Side-chain substitutions in a nanobody against a Hydnum rufescens DRBM protein

The target was a DRBM domain-containing protein from the fungus Hydnum rufescens UP504, and the sequence used may represent a single domain. The site comprised a helix near the N-terminus, the loop following it, and a stretch near the C-terminus where another helix ends.

Target sequence: MSSSHPSVTKAGEHIRLLNKCLRRSKRELRWKEESIEVSAHQKSTRWQATAIVDGDPLGSGSGGQLKVAKDQAAREALIKLGIIEGPKCVTV

Starting nanobody (VHH, 120 residues): EVQLAESGGGLVEPGGSLRLSCAASGRILLIPLMGWGRQAPGKQRELVATITYVGSAYYVDSVKGRFTISRDNAKNTVYLQMNSLKPEDTAVYYCNAIALLEGGGIEDSWGQGTQVTVSS

Folding the sequences together gives this model.
Amino acid sequence: MSSSHPSVTKAGEHIRLLNKCLRRSKRELRWKEESIEVSAHQKSTRWQATAIVDGDPLGSGSGGQLKVAKDQAAREALIKLGIIEGPKCVTV
Amino acid sequence: EVQLAESGGGLVEPGGSLRLSCAASGRILLIPLMGWGRQAPGKQRELVATITYVGSAYYVDSVKGRFTISRDNAKNTVYLQMNSLKPEDTAVYYCNAIALLEGGGIEDSWGQGTQVTVSS
């Protein structure tokens, strides 16, 4: 297919790319991580993660695993930083 | 493997200008971040400027208003326009690229450097 590929394809790679790019730019990355028991009946947990860059929340994610929530948050942050291209749609 | 080739360094008087270029080559899908660092004798390498794939630039305070980073994504090339040069800008300037490789993976590469000398 095309030799141009704007997104990171493997799970977990958005976190790695974000870390590398922010370290190069001497920008600080912090994580806000929360869990909520969604159903005591099924013992299920929902994770929320926010990528905070220099004090600004730039990406958020959620999922049944923290890794999934963080990877989603990292992808959103990469797009907002312009490090990778996002969809053509603008978030209103 | 990513190879970075810098050019444009030289000797200039204070107040003068130089334009640095750096072309990246190799098995590259795209380059999310390109930038420039510099290292003066006896000092650690320091960041100068970075530019994202979509063109968002960042500068350290000591060069804001004097230096401009730009890039040409079709050529995988980054530029640094340096105006109002001062003796303290004297350093070896290194190109940096954080690239996504065709074979997979992420490579953080630095060039061999180009000397910039601003004589007082």
């Amino acid at each position: 297919m095309s030799s141009s590929h704007p997104s990171v394809t493997k799970a977990g790679e958005h976190i790695r790319l974000l870390n590398k790019c922010l370290r190069r730019s001497k920008r600080e990355l912090r994580w806000k991580e929360e869990s909520i028991e969604v159903s005591a009946h099924q013992k299920s947990t929902r994770w929320q993660a926010t990528a905070i860059v220099d004090g600004d929340p730039l990406g958020s994610g959620s999922g049944g695993q923290l890794k999934v929530a963080k990877d989603q948050a990292a992808r959103e942050a990469l797009i907002k930083l312009g490090i990778i291209e996002g969809p053509k749609c603008v978030t209103v | 493997e990513v190879q970075l080739a810098e050019s444009g360094g030289g000797l200039v008087e204070p107040g003068g200008s130089l334009r640095l270029s750096c072309a990246a080559s190799g098995r590259i899908l795209l380059i999310p971040l390109m930038g420039w660092g510099r290292q003066a004798p006896g000092k650690q390498r320091e960041l100068v400027a970075t530019i994202t794939y979509v063109g968002s630039a960042y500068y350290v305070d000591s060069v804001k208003g004097r230096f401009t980073i730009s890039r040409d994504n079709a050529k995988n090339t980054v530029y640094l326009q340096m105006n109002s040069l001062k003796p303290e800008d004297t350093a070896v300037y290194y190109c940096n690229a954080i690239a996504l490789l065709e074979g997979g993976g992420i490579e953080d590469s630095w060039g061999q450097g180009t000397q910039v000398t601003v004589s007082s």

All structures and binding effects described here were computed, and none was tested in an assay. Residues are numbered sequentially along each chain, without an antibody numbering scheme. Substitutions always refer to the binder, and their contact partners belong to the target. Each variant was made from, and compared with, the best design at that point, termed the current lead.

The first variant placed glutamate at Asn96, a CDR3 residue that lay against the target's Arg24 and hydrogen-bonded to it. The substitution was predicted to destabilize binding. Glu96 formed a salt bridge with Arg24, and the binder's Asp108 gained one with Lys20. Charge pairing was evidently not enough, perhaps because the longer side chain fitted less well than asparagine.

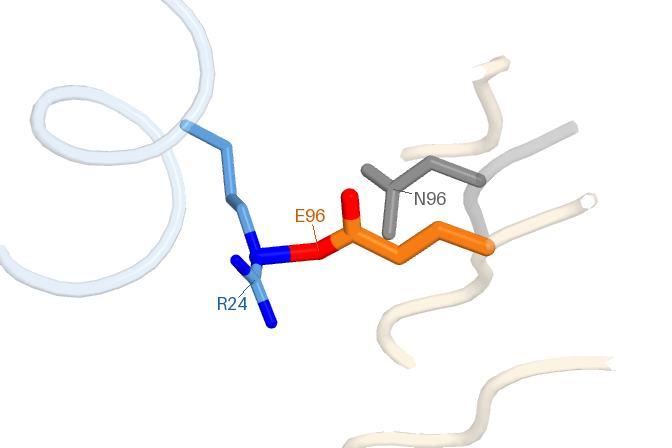
Glutamate in place of Asn96 beside Arg24, with the old side chain in gray, the new one in orange and the target in blue. Throughout, dashed lines are the polar contacts of just the one model drawn; a bond that most other predictions lack is treated as absent in the text.

The next variant combined isoleucine in place of Val54, methionine in place of Ile106 and leucine in place of Asp108. Val54, in CDR2, shared a backbone hydrogen bond with Gly82. In CDR3, Ile106 rested on Arg16, Leu17 and Lys20, and Asp108 formed a salt bridge with Arg24. Predicted recognition of the target was far poorer, and no reliable binding arrangement emerged. Leucine cannot keep that salt bridge, but the three effects could not be separated.

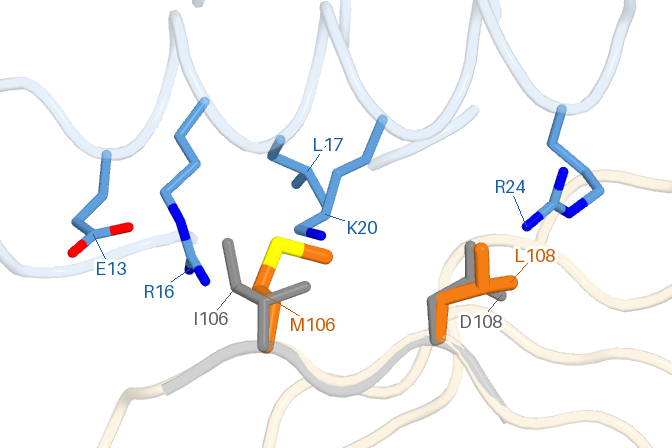
Met106 and Leu108 laid onto the earlier design's pose, near the target's Arg16, Leu17, Lys20 and Arg24.

In CDR1, isoleucine was put in place of Leu30, which touched the target's His5. The model showed essentially no net effect on binding. Ile30 had no persistent partner, suggesting that the His5 contact contributed little.

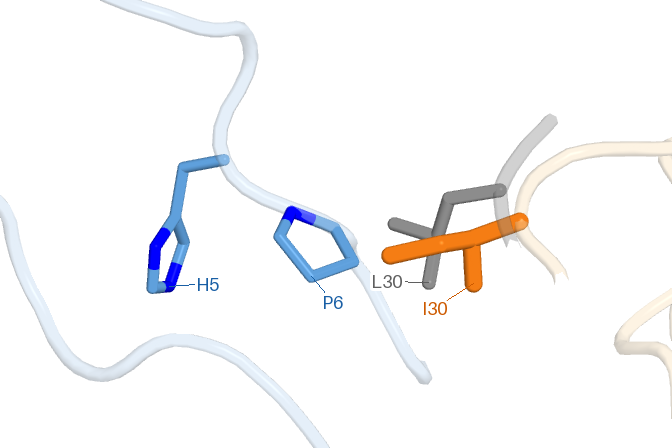
Isoleucine in place of Leu30, with the target's His5 and Pro6.

Glycine in place of Asn96 was paired with tyrosine in place of Ile98, altering the hydrogen-bond partner of Arg24 and a CDR3 side chain seated against Lys20 and Cys21. With this pair, the binder was expected to fall far below the current lead. It could not be placed with confidence, and the missing amide, the bulky ring or both may have been responsible.

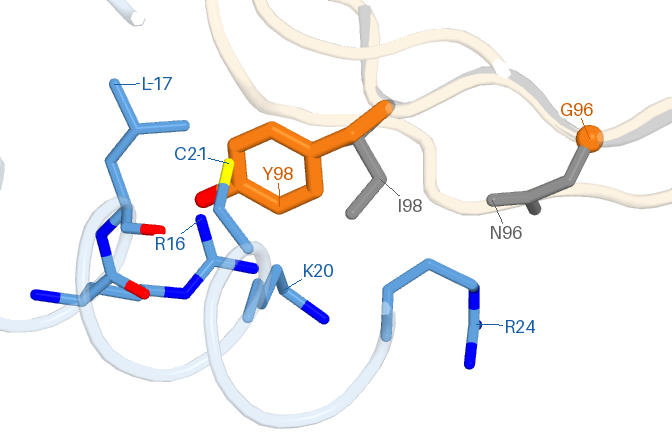
Gly96 and Tyr98 laid onto the earlier design's pose, near the target's Lys20, Cys21 and Arg24.

Glutamate was then introduced in place of Leu33, a CDR1 residue in contact with Cys21 and Arg24. This was strongly destabilizing for predicted binding and left no dependable model of the complex. Despite the nearby arginine, the position probably needed a nonpolar group, since burying a carboxylate against cysteine is costly.

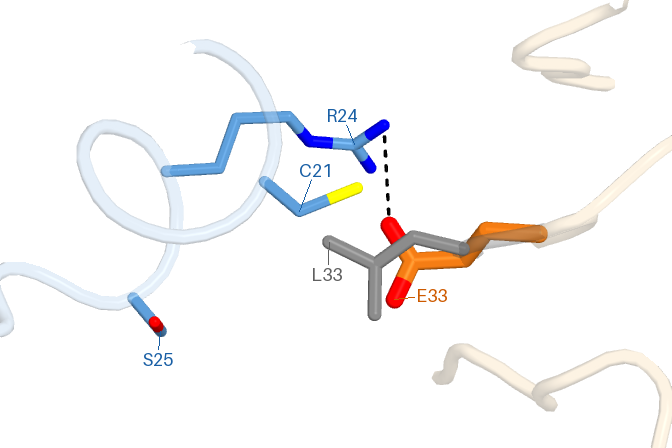
Glutamate in place of Leu33, with the target's Cys21, Arg24 and Ser25.

Valine in place of Ile98 shortened the side chain facing Lys20 and Cys21 by one carbon. Modelled recognition was much poorer, and the binder's position became uncertain. So large a response to so small a change suggested that this residue had to reach and closely fill its space on the target helix.

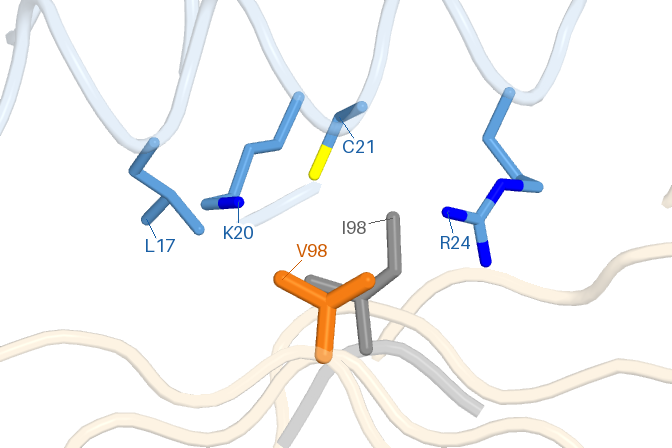
Valine in place of Ile98, with the target's Leu17, Lys20, Cys21 and Arg24.

Another variant carried tyrosine in place of Asn96, the amide bonded to Arg24. Severe impairment of binding was predicted, with no well-defined complex. Aromatic rings can stack against arginine, but there was probably too little room for one here.

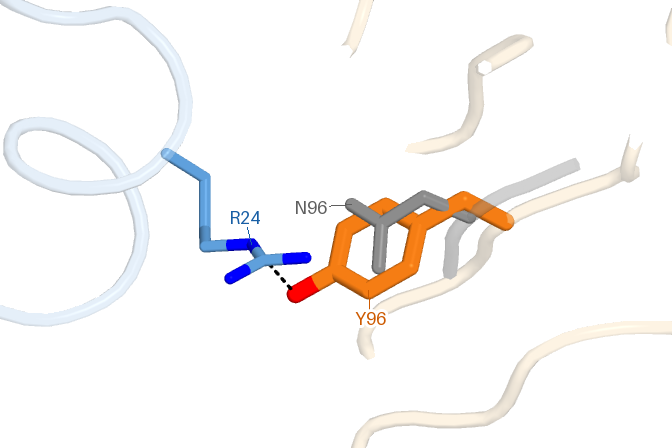
Tyrosine in place of Asn96, with the target's Arg24.

Glutamine in place of Asn96 retained the amide that had engaged Arg24 but extended it by one methylene. The variant was expected to underperform the current lead. Gln96 still touched Arg24 but made no hydrogen bond to it. Together with the glutamate and tyrosine results, this pointed to a need for a short polar side chain.

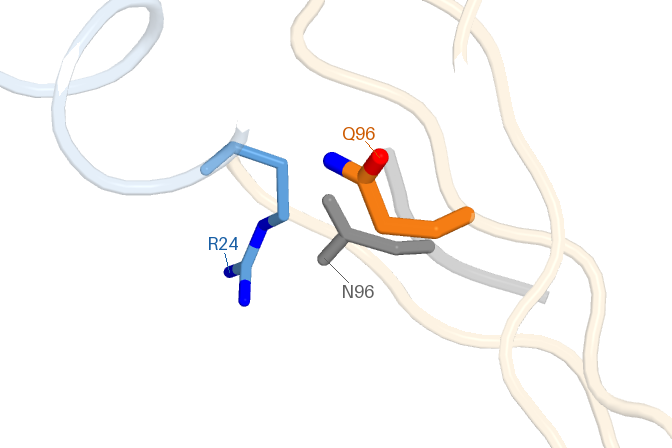
Glutamine in place of Asn96, with the target's Arg24.

Glutamine in place of Tyr53, leucine in place of Ile98 and proline in place of Ile106 were tested together. Tyr53, in CDR2, had leaned on Glu85, while the two isoleucines covered the target helix between Arg16 and Cys21. The combination destabilized binding in the model, and the binder shifted. Gln53 touched Ile84 and Glu85 and hydrogen-bonded to the backbone of Ile83 and Glu85, and the binder's Pro32 reached Ile84. Pro106 kept its predecessor's partners, while Leu98 traded Cys21 for Leu17. The binder's Asn96 and Trp110 no longer pressed against Arg24, a loss that may have outweighed the gains.

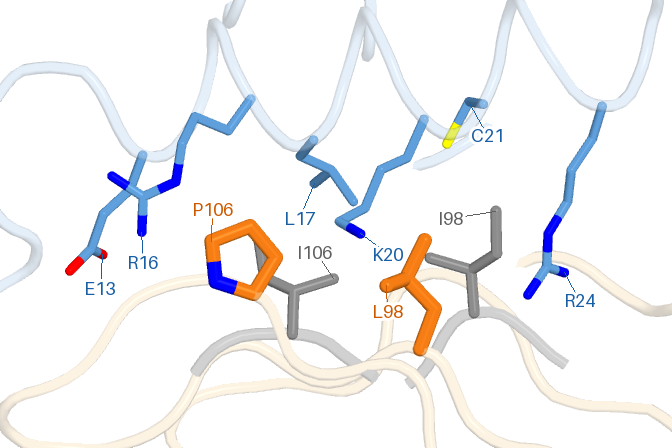
Pro106 and Leu98, with the target's Arg16, Leu17, Lys20, Cys21 and Arg24.

Valine in place of Ile106 and asparagine in place of Asp108 trimmed the side chain lying across Arg16, Leu17 and Lys20 and removed the charge paired with Arg24. Computed recognition was far poorer, and no trustworthy arrangement was found. Either substitution could have accounted for this.

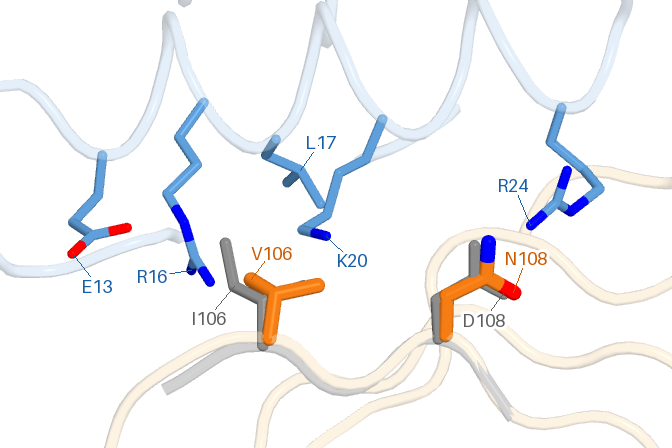
Val106 and Asn108 laid onto the earlier design's pose, near the target's Arg16, Leu17, Lys20 and Arg24.

The following variant had threonine in place of Leu30, histidine in place of Thr52 and tyrosine in place of Ile98. Leu30 had touched His5, and Ile98 had touched Lys20 and Cys21. Thr52, in CDR2, had contacted Gly82 and Ile83 and hydrogen-bonded to the Gly82 backbone. A large predicted impairment followed, with the binding geometry unresolved. Crowding by the two new rings was plausible, although neither was tested alone.

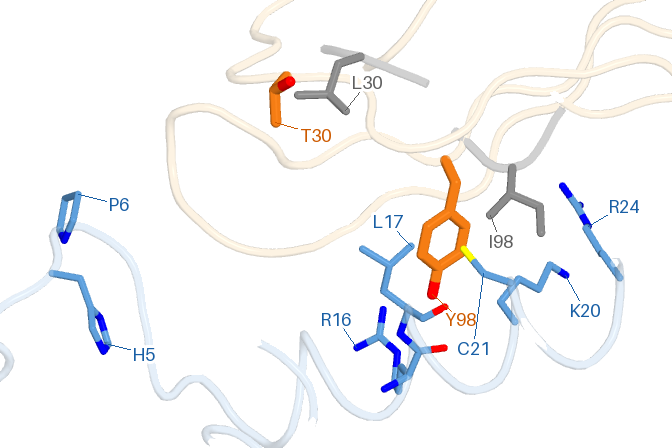
Tyr98 and Thr30, with the target's His5, Leu17, Lys20 and Cys21.

Threonine alone was placed at Ile106, over Arg16, Leu17 and Lys20. This binder was expected to trail the current lead by a wide margin, and its placement was unreliable. Threonine is branched like isoleucine but smaller and polar, so it probably gave poor cover to Leu17 and the hydrocarbon stems of the two basic residues.

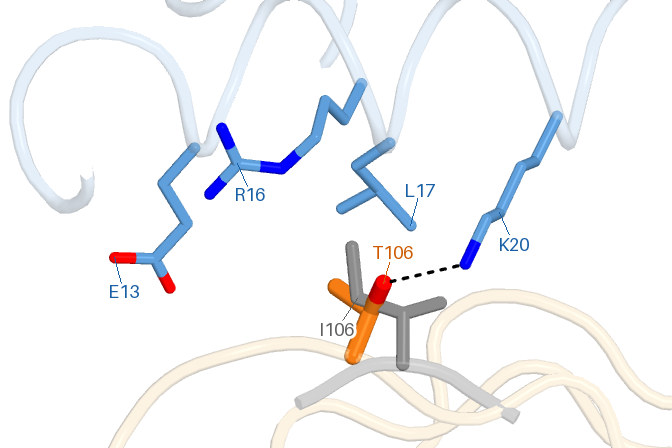
Threonine in place of Ile106, with the target's Glu13, Arg16, Leu17 and Lys20.

Proline in place of Leu33, phenylalanine in place of Tyr53 and leucine in place of Ile106 altered all three CDRs, at contacts with Cys21 and Arg24, with Glu85, and with Arg16, Leu17 and Lys20, respectively. The set was predicted to be highly destabilizing and gave no credible complex. Proline may have distorted CDR1, but no single cause could be assigned.

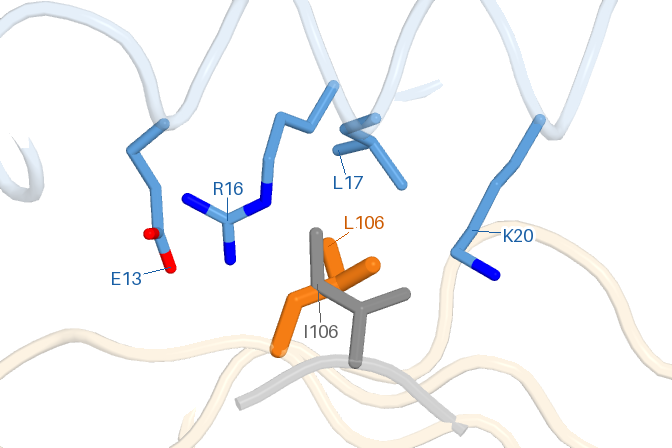
Leucine in place of Ile106, with the target's Glu13, Arg16, Leu17 and Lys20.

Valine in place of Thr52 exchanged a hydroxyl for a methyl in the side chain that touched Ile83 and hydrogen-bonded to the Gly82 backbone. Predicted recognition was better, and this variant became the current lead. Val52 lost the hydrogen bond but stayed against both residues. A nonpolar group of the same size apparently suited the surface beside Ile83 better.

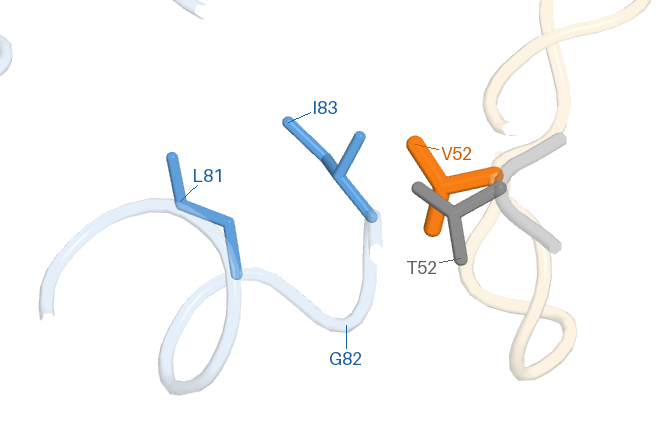
Valine in place of Thr52, with the target's Leu81, Gly82 and Ile83.

On that background, alanine in place of Val54 was combined with aspartate in place of Tyr58. Val54 had lain against Gly82 with a backbone hydrogen bond, whereas Tyr58 only grazed Ser25. Binding was enhanced in the model, and both substitutions were carried forward. Ala54 kept the Gly82 interactions, Asp58 brushed Ser25 and Arg27, and the binder's Thr50 came into contact with Arg24. Reduced bulk may have allowed closer seating, or the acid may have complemented this basic region, but neither substitution was isolated.

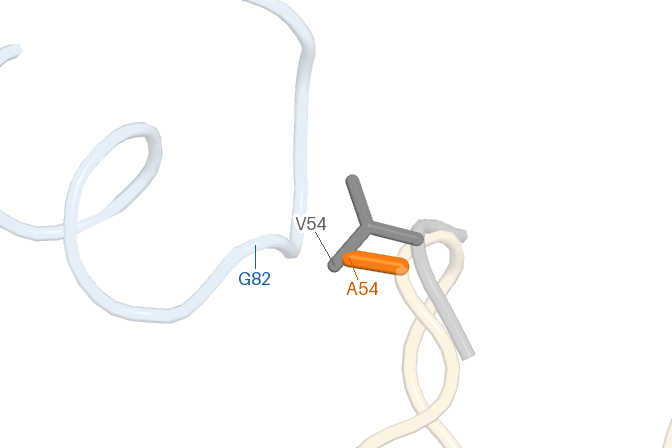
Alanine in place of Val54, with the target's Gly82.

Phenylalanine was next put in place of Leu29, a CDR1 residue touching Ser7. The variant was expected to track the current lead closely and was not adopted. Phe29 contacted His5 instead, apparently exchanging one peripheral contact for another of similar value.

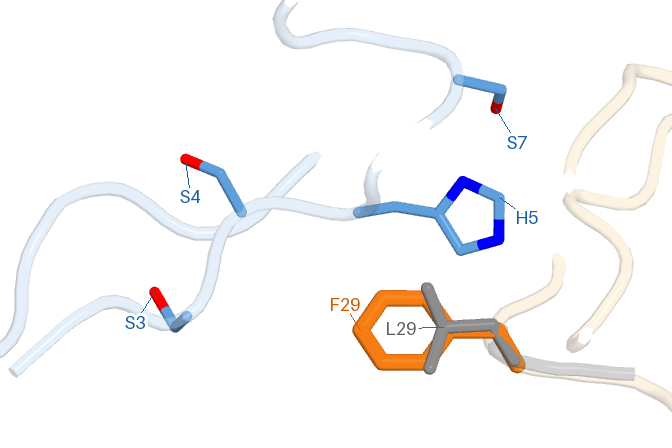
Phenylalanine in place of Leu29, with the target's Ser3, Ser4, His5 and Ser7.

Arginine in place of Pro32 was paired with phenylalanine in place of Leu100. Pro32, in CDR1, had sat against Leu17 and Ile83, and Leu100, in CDR3, against Val8 and Leu17. The pair greatly destabilized predicted binding, leaving the binder without a settled position. Both substitutions added bulk around Leu17, and one brought a charge to this hydrophobic patch, so either could have interfered.

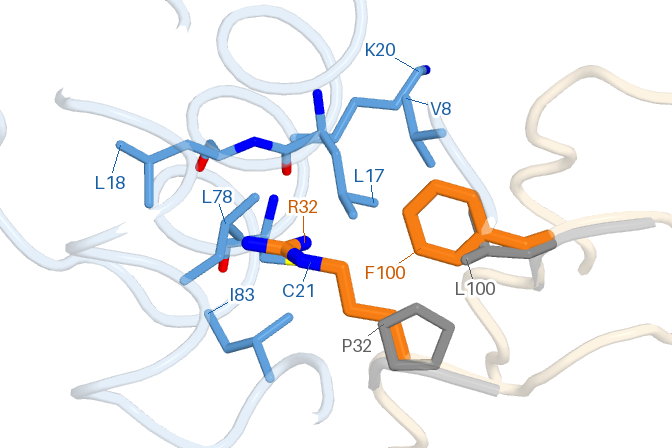
Phe100 and Arg32 laid onto the earlier design's pose, near the target's Val8, Leu17, Cys21 and Ile83.

Isoleucine in place of Val52 added one carbon at the contact with Gly82 and Ile83. Modelled recognition was poorer. Ile52 kept both partners, the binder's Tyr53 gained contact with Ile83 and a hydrogen bond to Glu85, and Asp108 touched Lys20. However, framework residue Leu47 parted from Ser25 and Lys26, and Thr50 from Arg24. The extra bulk may have tilted the binder away from that end of the helix.

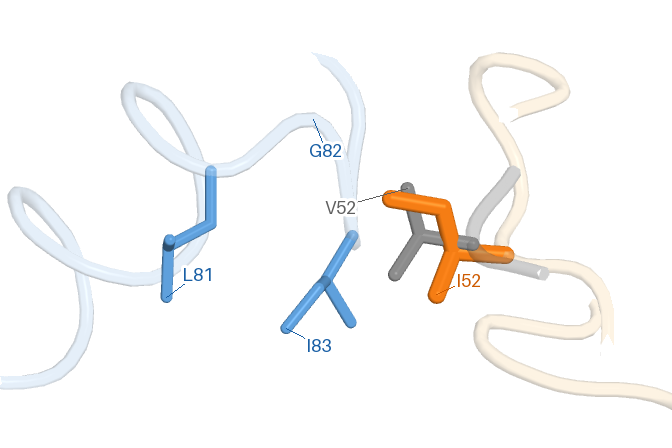
Isoleucine in place of Val52, with the target's Leu81, Gly82 and Ile83.

Phenylalanine in place of Leu29 was then combined with serine in place of Leu30 and arginine in place of Gly103. Leu29 had touched Ser7, Leu30 had only skimmed Ile83, and Gly103, in CDR3, had no regular partner. With these substitutions, the binder was predicted to outbind the current lead, and all three were kept. None of the new residues held a persistent contact with the target, so the contacts did not explain the gain.

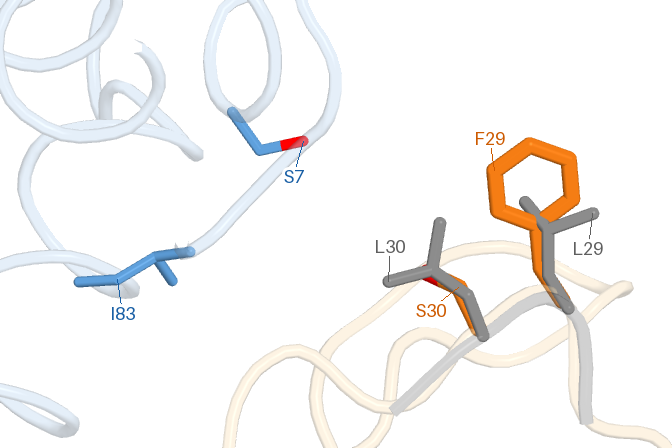
Phe29 and Ser30, with the target's Ser7 and Ile83.

This last variant was the best design overall, with a confidently modelled interface and far better predicted binding than the starting nanobody. It differed from the start by Phe29, Ser30, Val52, Ala54, Asp58 and Arg103.

Final sequence: EVQLAESGGGLVEPGGSLRLSCAASGRIFSIPLMGWGRQAPGKQRELVATIVYAGSADYVDSVKGRFTISRDNAKNTVYLQMNSLKPEDTAVYYCNAIALLERGGIEDSWGQGTQVTVSS

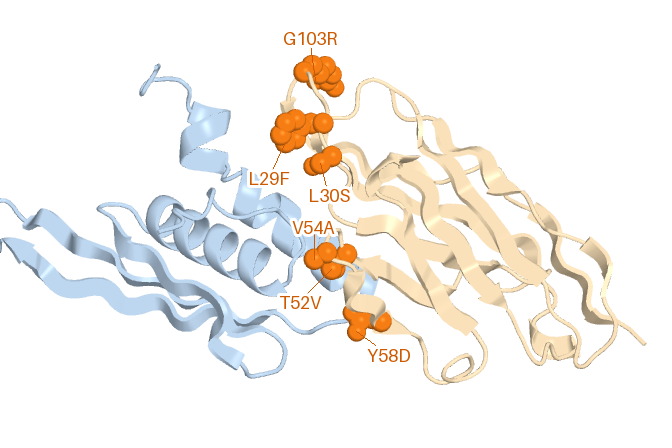
The final complex, with the target in pale blue, the binder in pale orange and side chains that differ from the start as orange spheres.

Overall, the predictions favored close nonpolar cover of the target's Leu17, Lys20 and Cys21, supplied by the binder's Pro32, Leu33, Ile98, Leu100 and Ile106. A charge at position 33, a shorter side chain at 98 and a small polar one at 106 were each strongly disfavored. The target's Arg24 was best served by a short hydrogen-bonding amide at position 96, where the longer side chains tested should be avoided. Asp108 added a salt bridge, although its value was never isolated, and Leu33, Leu47, Thr50 and Trp110 also bordered this arginine.

At the target's Gly82 and Ile83, the models preferred a nonpolar residue the size of valine at binder position 52, with the backbone of positions 53 and 54 hydrogen-bonding to Gly82. Alanine at 54 and aspartate at 58 were favored as a pair, while positions 29 and 30 tolerated change. New polar contacts did not ensure better predicted binding, particularly when contacts around Arg24 were lost in exchange.